# Designing a Minibinder Against MqsA, One Edit at a Time

Our target is MqsA, the antitoxin of a type II toxin-antitoxin system from Pseudomonadota.

Target sequence: MQLLLTRRRDAARTAAFVAKTRQKLGLDQRQAGEIFGGGVNAFSRYESGKVRTPVSVMQLLTLLDRHPELFEEIRQRRYWIGRTTRIP

Starting binder, 93 residues: PSEAEKLIKEVIEKLKNFRAKDATSILGKMMRILDLVEGDKEKAKLVLNALKYMLRVMLAAMEVQSPEEDERLRKEHKKDYEKAIENLKKVLS

Structure prediction before any mutation:
């Protein structure tokens, strides 16, 4: 019982953090999925708690929450390795 | 050597032969380095500059699915790795 409640609280905090950080960066869920991977439905699933947010995505969001100015580099540049990311 | 210095040296060695599978570990170490040096504004700026170059690499690394893509990532982002290393070496000096 106690372990399940702890896991639910951690999952809720993680999902809330993901949603707050995405919104702080000015992204809707589709845009975030295009930039951070997983496709148009990924962030809906992270933010509802249906799918655990990958460590790589959590690390990037944690960094960008603390230092959102780093995201401006991505917004002003197209991504590397011959791919194009549309960022508003 | 301090925890920050040990981590910096580990990150530099990994960046000299970067592999996409190591990207998450490297980013975590760089964020820890930033926490450890945040009381020194000059060192914090250097680590943030290194993180700036690694951010582009991290986004590309998340899309790597083959050894061929891993090698291409390593070659095409060589300048980013070098600039990140340059900044991290200045934290040591």
């Amino acid at each position: 019982m106690q372990l399940l409640l702890t896991r639910r609280r951690d999952a809720a905090r993680t999902a809330a953090f993901v949603a707050k950080t995405r919104q702080k960066l000015g992204l809707d869920q589709r845009q975030a999925g295009e930039i951070f991977g997983g496709g148009v439905n990924a962030f809906s699933r992270y933010e509802s708690g249906k799918v655990r947010t990958p460590v790589s995505v959590m690390q990037l969001l944690t960094l960008l929450d603390r230092h959102p100015e780093l995201f401006e580099e991505i917004r002003q540049r197209r991504y590397w390795i011959g791919r194009t990311t549309r960022i508003p | 050597p301090s925890e920050a210095e040990k981590l910096i040296k580990e990150v530099i060695e990994k960046l000299k032969n970067f592999r996409a599978k190591d990207a998450t570990s490297i980013l975590g170490k760089m964020m820890r380095i930033l926490d450890l040096v945040e009381g020194d504004k000059e060192k914090a700026k250097l680590v943030l500059n290194a993180l700036k170059y690694m951010l582009r690499v991290m986004l590309a690394a998340m899309e790597v699915q083959s050894p061929e893509e891993d090698e291409r990532l390593r070659k095409e982002h060589k300048k980013d790795y070098e600039k990140a290393i340059e900044n991290l070496k200045k934290v040591l000096s």

Every structure and every effect described here is computed, and none has been tested at the bench.

## 1. K14E and L27F

The first variant carries two edits: K14E on helix 1 of the binder and L27F on helix 2. In this variant, recognition of the target is predicted to be better than in the starting design.

Position 14 has no steady contact with the target, either as lysine or as glutamate. Position 27 is at the interface. Leu27 lies against the target's Gln59 and Leu60, and Phe27 keeps both and adds Leu63. Elsewhere, the binder's Arg56 gains contact with the target's Arg77, while Leu34 loses His67 and Met62 loses Leu60. A plausible reason for the gain is that phenylalanine offers a larger apolar surface to the two target leucines. Still, the edits came together, so the split of credit is open. Both are carried forward, and this variant becomes the reference.

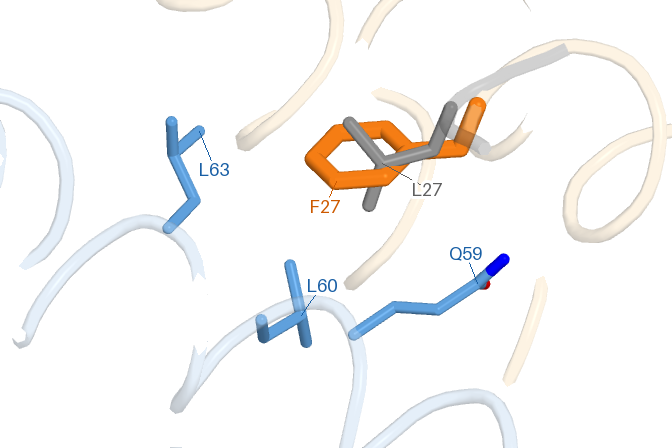
Close-up of L27F, with the old side chain in gray, the new one in orange and the target's Gln59, Leu60 and Leu63 in blue. In every panel, a dashed line is a polar contact in that particular model; a bond that most other predictions lack is treated as absent in the text.

## 2. E13K and A44K

Next come two edits that each bring in a lysine: E13K on helix 1 and A44K on helix 3. It is this variant whose binding is assessed here, and that binding is predicted to be on par with the reference's.

Residue 13 has no steady target contact before or after. Ala44 has none either, and Lys44 only grazes the target's His67. Meanwhile Thr24 loses its contact with Val55, and Met31 loses Gln59. A long, flexible lysine making one marginal contact probably has little to offer, which would fit the flat result. The reference stays as it was.

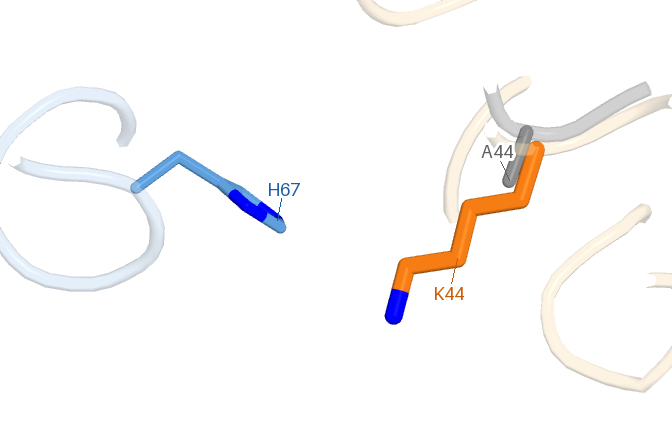
Close-up of A44K, with the target's His67.

## 3. T24E and M31I

Now two edits on helix 2, the helix that holds Phe27: T24E and M31I. For this pair, the model expects binding to fall.

Thr24 touches the target's Val55, and its backbone hydrogen-bonds to Gln59. Glu24 keeps both interactions, as a backbone bond can survive a change of side chain. Position 31 changes more: Met31 reaches Gln59, Thr62 and Leu63, whereas Ile31 keeps only Gln59. The binder's Leu55 also loses Leu63. There is one gain, a salt bridge from the binder's Glu38 to the target's Arg66, but it doesn't rescue the prediction. The likeliest inference is that the shorter isoleucine gives up apolar contact at Leu63, though T24E may share the blame. Neither edit is kept.

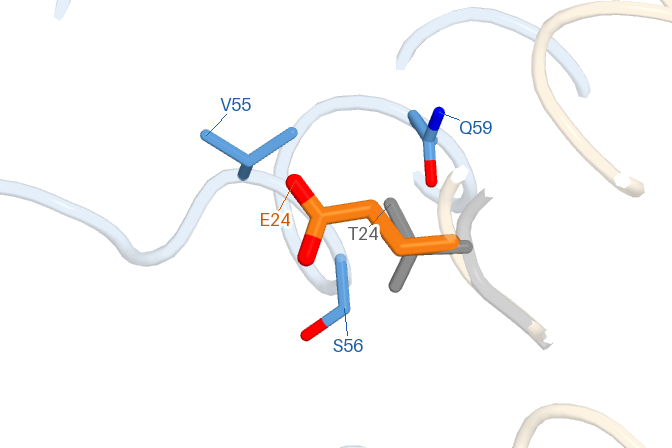
Close-up of T24E, with the target's Val55, Ser56 and Gln59.

## 4. K89E

This is a single edit near the end of helix 4: K89E, a full reversal of charge. The annotation for it reads: probably a neutral change, by prediction.

Neither Lys89 nor Glu89 has a steady contact with the target, and no other contact shifts. The simplest inference is that a charge this far from the partner has little to act on. The reference keeps its lysine.

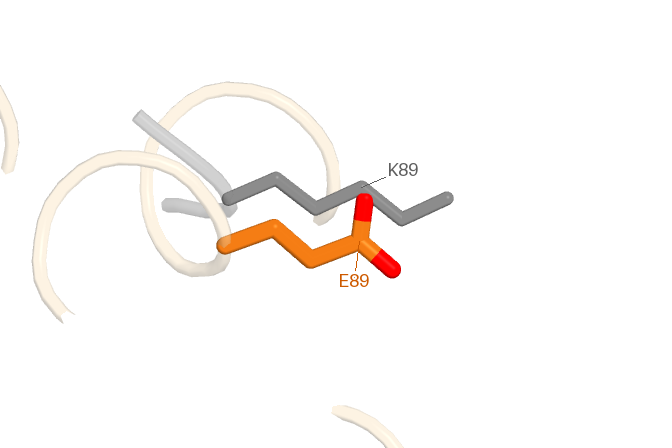
Close-up of K89E, where no target residue is close enough to be drawn.

## 5. A84I

We stay on helix 4 for A84I, which swaps a small apolar side chain for a bulkier one. Entry for A84I: relative to the reference, predicted binding improves.

Here the contacts leave us short of an explanation. Residue 84 has no steady target contact before or after. Elsewhere, Met62 gains Leu60, but Met31 loses Gln59 and Thr62, and Arg56 loses a salt bridge with the target's Glu73. On paper that is more lost than gained. Because the edit was made alone, the predicted gain does belong to A84I; how it arises is unclear. Isoleucine might steady the binder's own fold, but nothing in the contacts shows that. A84I is carried forward in a new reference.

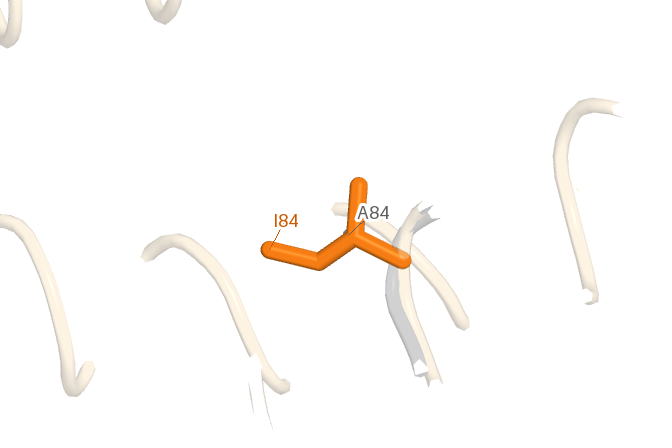
Close-up of A84I, where no target residue is close enough to be drawn.

## 6. R56Y

On helix 3, R56Y replaces a long, positively charged side chain with an aromatic one. With R56Y in place, binding to the target is predicted to be about the same as for the reference.

In the reference, the binder's Arg56 lies against the target's Arg77, two like charges side by side. Tyr56 keeps that contact without the clash of charge and adds Glu73 and Ile74. Met62 also gains Phe36, while Leu59 loses Ile74. You might expect a benefit from that tally, yet none is predicted. Perhaps the neighbors' rearrangement offsets what tyrosine gains. Arg56 stays in the reference.

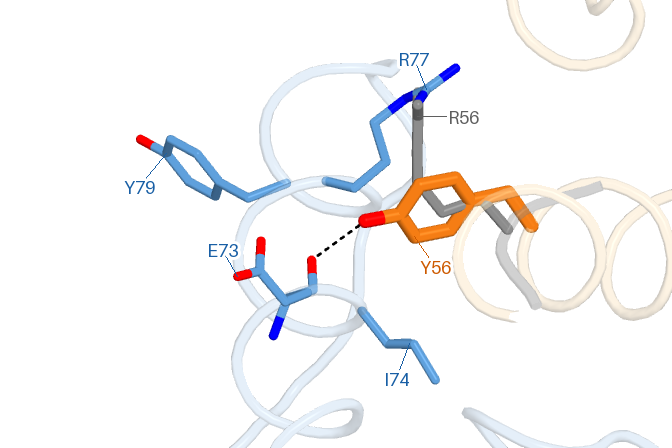
Close-up of R56Y, with the target's Glu73, Ile74, Arg77 and Tyr79.

## 7. A60G

One turn further along helix 3 we try A60G, which removes a single methyl group. In this variant, recognition of the target is predicted to be intact.

Ala60 touched the target's Ile81 in the starting design, but in the current reference it has no steady target contact, and Gly60 has none either. With no contact to lose, a flat result is unsurprising. Glycine does tend to loosen helices, but no cost from that appears in the prediction. The reference is unchanged.

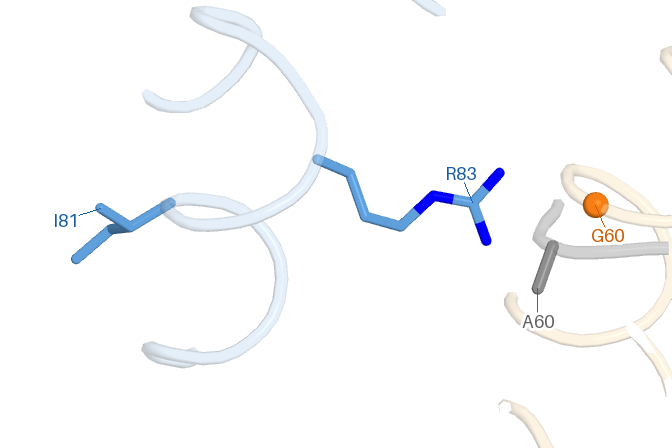
Close-up of A60G, with the target's Ile81 and Arg83.

## 8. E63G

Three residues on, E63G strips away an entire acidic side chain. It is the E63G variant whose binding is assessed here, and the model puts that binding level with the reference's.

Glu63 has no steady contact with the target in this reference, and Gly63 has none. Basic target residues, Arg83 and Arg86, are in the neighborhood, so an acid here looks sensible on charge alone. But without a settled contact, the charge probably contributes little. Glu63 stays.

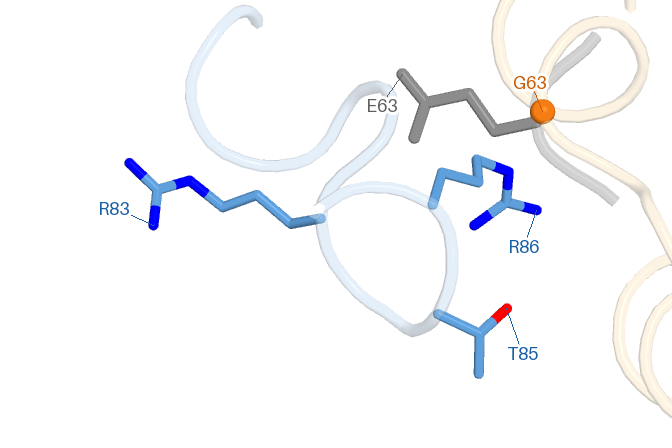
Close-up of E63G, with the target's Arg83, Thr85 and Arg86.

## 9. L34M and K52I

This variant has two edits: L34M on helix 2 and K52I on helix 3. For the pair, the model expects binding to fall, and by a large margin.

Leu34 sits at the edge of the interface, with light contact to the target's Arg66 and His67; Met34 keeps only the His67 part. Lys52 lies against the target's Glu73. Ile52 still touches Glu73 and adds Leu70. Leu48 gains Leu70 too, while Leu59 loses Ile74. So apolar contacts are gained, and the prediction still drops sharply. One inference is that isoleucine cannot offer Glu73 the positive charge that lysine does. The two edits were not separated, though, so the blame can't be assigned. Both are dropped.

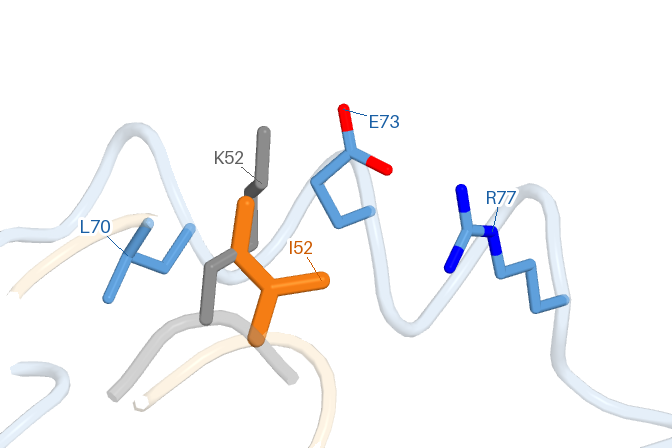
Close-up of K52I, with the target's Leu70, Glu73 and Arg77.

## 10. D35E

D35E, on helix 2, keeps the negative charge and lengthens the side chain by one carbon. The annotation: probably a neutral change, by prediction.

The contacts might have suggested otherwise. Asp35 forms a salt bridge with the target's Arg66, and Glu35 has no steady target contact at all. The one gain is Met62 reaching Phe36. A salt bridge at the surface often brings little net benefit, since both charges must give up water to form it, and that may be why its loss goes unpunished here. The reference keeps Asp35.

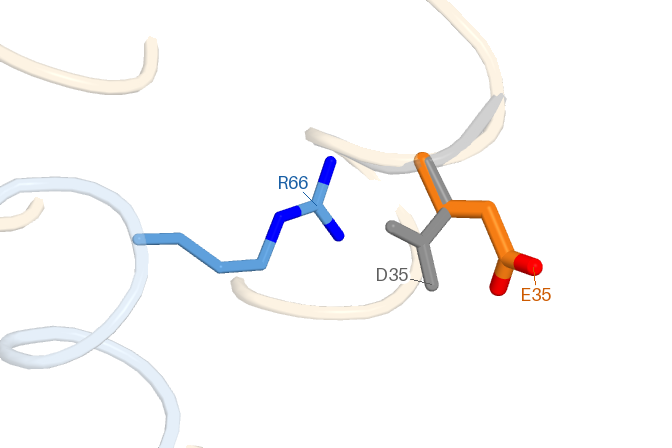
Close-up of D35E, with the target's Arg66.

## 11. M31L and L51F

We return to position 31 with a different residue. The edits are M31L on helix 2 and L51F on helix 3. Entry for the pair: relative to the reference, predicted binding improves.

In the current reference, Met31 touches the target's Leu63. Leu31 keeps that contact and adds Gln59. Leu51 also touches Leu63, and Phe51 does the same with a larger, aromatic side chain. Both edits therefore place apolar side chains against an apolar target residue, a reasonable inference for the gain. How much each contributes is unknown. Compare Ile31 earlier, which lost Leu63 in a variant predicted to be poorer. Both edits are carried forward in a new reference.

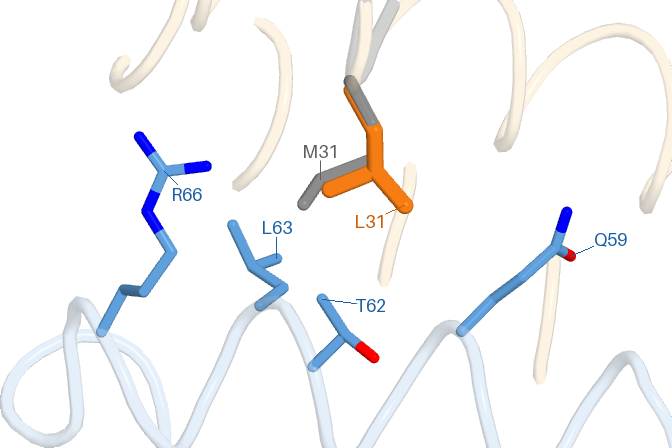
Close-up of M31L, with the target's Gln59, Thr62, Leu63 and Arg66.

## 12. A44K and L73M

A44K comes back, now on the new reference and paired with L73M on helix 4. With both in place, predicted binding is about the same as for the reference.

Lys44 again makes only slight contact with the target's His67, where Ala44 made none. Residue 73 has no steady target contact as leucine or as methionine, and that swap trades one apolar side chain for another. With so little changed at the interface, a flat prediction makes sense. The reference stands.

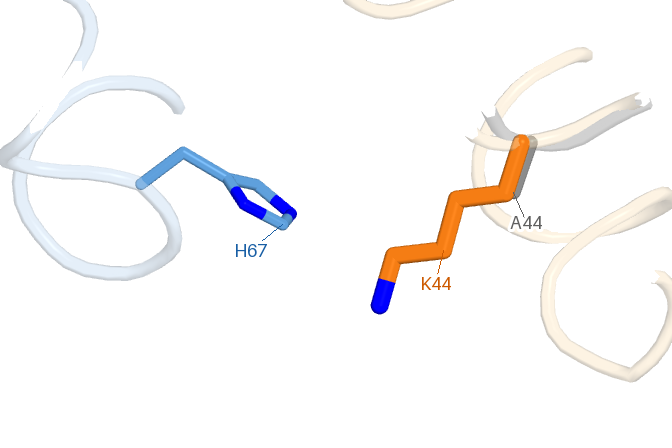
Close-up of A44K, with the target's His67.

## 13. G28R and L59E

Two edits bring charge to the interface: G28R on helix 2 and L59E on helix 3. In this variant, recognition of the target is predicted to be far poorer.

In the reference, Gly28 lightly touches the target's Gln59, and Leu59 sits against Phe36, Ile74 and Trp80. For the variant, the model no longer settles on a reliable placement of the binder, so we have no new contacts to read. The inference comes from the old ones: a negatively charged glutamate is poorly suited to an apolar, aromatic setting like the one around Leu59. A bulky arginine in place of glycine could also do harm, and the pair doesn't tell us which matters more. Neither is kept.

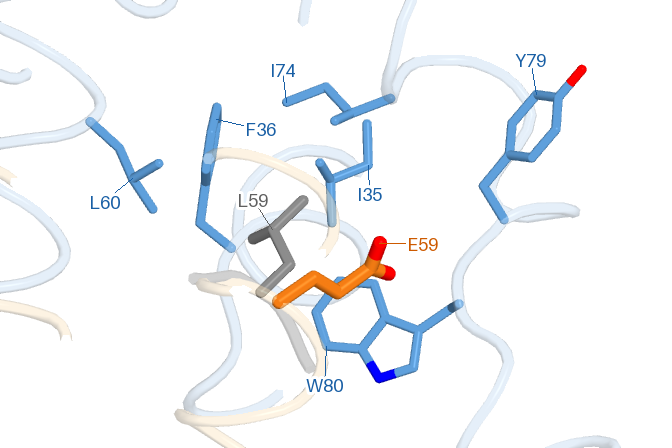
Close-up of L59E, with the variant laid onto the earlier design's pose and the target's Ile35, Phe36, Leu60, Ile74, Tyr79 and Trp80.

## 14. A44K and R56P

Here A44K is joined by R56P, which puts a proline in helix 3. It is this double variant whose binding is assessed here, and that binding is predicted to be on par with the reference's.

Lys44 grazes the target's His67 as before. In this reference, Arg56 forms a salt bridge with the target's Glu73 and lies against Tyr79; Pro56 keeps only Tyr79. The lost salt bridge carries no predicted cost, perhaps because the remaining contact is enough. Proline usually disturbs a helix, so the flat prediction deserves some caution. The reference keeps Ala44 and Arg56.

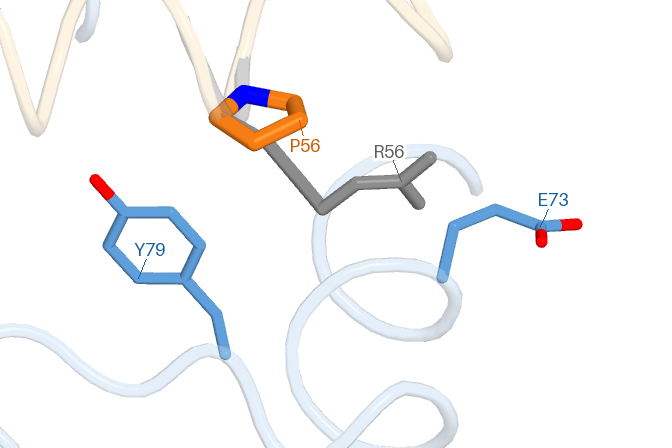
Close-up of R56P, with the target's Glu73 and Tyr79.

## 15. A44K

Now A44K on its own. For this variant, the model expects binding to hold.

The contact is the familiar one: Lys44 makes a slight approach to the target's His67, and nothing else shifts. Histidine is often uncharged near neutral pH and can itself carry positive charge, so it gives lysine no clear electrostatic partner. That may be why the contact buys nothing. Ala44 remains.

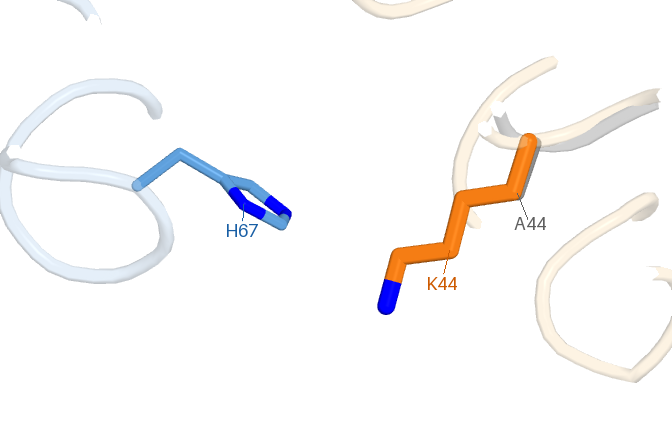
Close-up of A44K alone, with the target's His67.

## 16. Y81I

Back on helix 4, Y81I exchanges an aromatic side chain for a smaller aliphatic one. The annotation: probably a neutral change, by prediction.

Neither Tyr81 nor Ile81 of the binder has a steady contact with the target, and the rest of the interface holds. The position seems too remote for its side chain to matter directly. The reference keeps Tyr81.

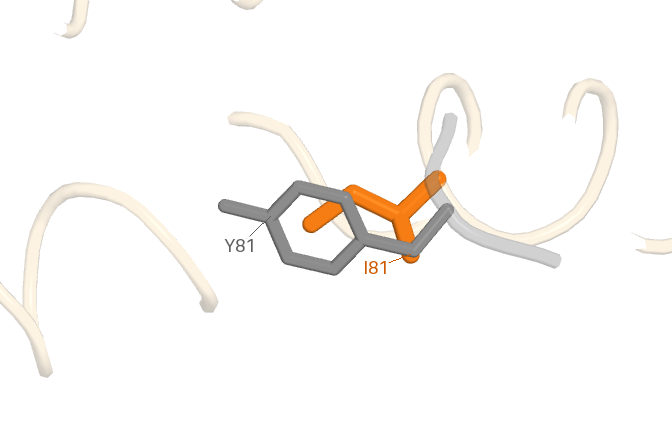
Close-up of Y81I, where no target residue is close enough to be drawn.

## 17. Y53H

Y53H sits on helix 3, the helix with many of the interface residues. Entry for Y53H: relative to the reference, predicted binding persists unchanged.

Being on an interface helix doesn't make a residue an interface residue. Tyr53 has no steady target contact, and His53 has none either, so a more polar ring here probably meets nothing on the target. The reference is unchanged.

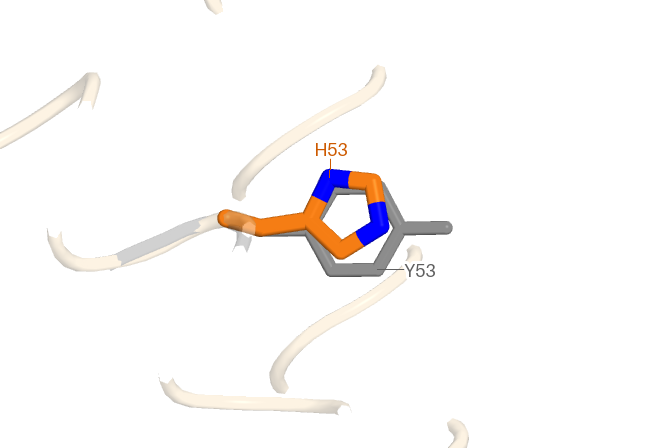
Close-up of Y53H, where no target residue is close enough to be drawn.

## 18. L48F and E63I

This variant has two edits on helix 3: L48F and E63I. With them in place, binding to the target is predicted to be weaker than for the reference.

Leu48 touches the target's His67. Phe48 keeps it and adds Glu69 and Leu70, and Leu31 gains Thr62. At the other site, Glu63 now lies against the target's Arg83, and Ile63 loses that contact. An uncharged isoleucine can't complement arginine, which is one possible reason for the drop. But E63G was predicted neutral in an earlier reference, where Glu63 had no such contact, so L48F may be at fault instead. Neither is carried forward.

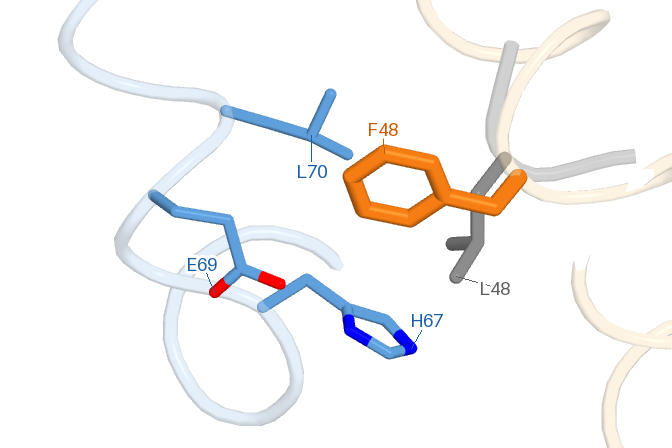
Close-up of L48F, with the target's His67, Glu69 and Leu70.

## 19. M58W

Finally M58W, a single edit in the middle of helix 3, trading a flexible side chain for a large, rigid one. In this variant, recognition of the target is predicted to be far poorer.

Met58 touches the target's Ser56, Gln59 and Leu60; Trp58 loses Gln59. The neighbors suffer too: Thr24 loses Ser56, and Met62 loses both Ser56 and Leu60. Leu59 gains Ile81, which is little compensation. The inference is that tryptophan is too bulky for this spot and pushes the surrounding contacts apart. Met58 stays.

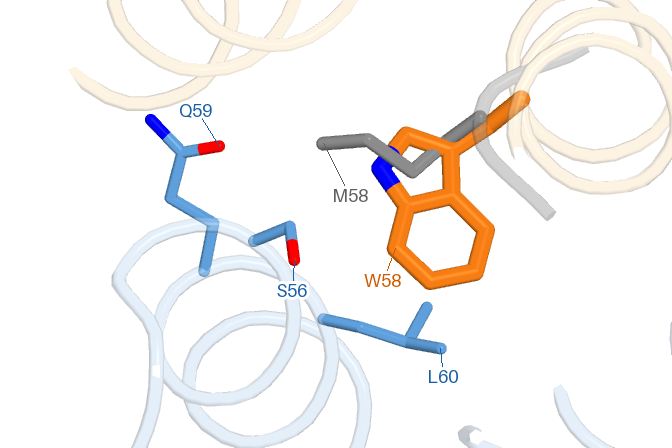
Close-up of M58W, with the target's Ser56, Gln59 and Leu60.

## The final design

The best design is therefore the reference set by M31L and L51F, which also carries K14E, L27F and A84I. It is predicted to bind far better than the starting design.

Final binder: PSEAEKLIKEVIEELKNFRAKDATSIFGKMLRILDLVEGDKEKAKLVLNAFKYMLRVMLAAMEVQSPEEDERLRKEHKKDYEKIIENLKKVLS

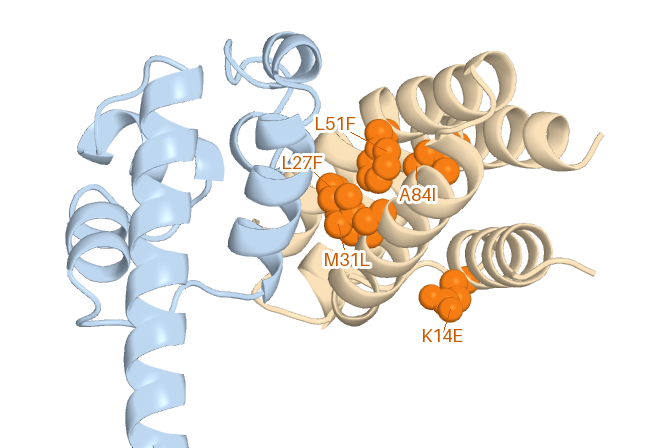
The whole final complex, with the target in pale blue, the binder in pale orange and the side chains that differ from the start as orange spheres.

## What this target wants from a binder

The predictions favor an apolar core supplied by helices 2 and 3. Around the target's Gln59, Leu60 and Leu63, they favor phenylalanine at 27, leucine at 31 and phenylalanine at 51, although each arrived with a partner edit. At 31, leucine looks preferable to isoleucine, with the same caveat. Leu55 and Leu59 extend the apolar surface toward Leu70, Ile74, Phe36 and Trp80, and a charge at 59 is best avoided.

Size matters as well as polarity. Met58 is the clearest case, since tryptophan there, tested alone, is predicted to be very costly. Added contacts are no guarantee either, as the variants with L48F and K52I show.

Charge belongs at the rim. Lys52 facing Glu73 looks worth keeping, though its replacement was only tried alongside L34M. Asp35 opposite Arg66 is a reasonable match but appears dispensable, and position 56 tolerates tyrosine or, more surprisingly, proline. Glu63 suits Arg83, but its importance is unsettled. Lysine at 44 adds nothing in any setting tried.

Away from the interface, most edits are predicted to be neutral. A84I is the exception, a reminder that a helpful residue need not touch the target, even when we can't say why it helps.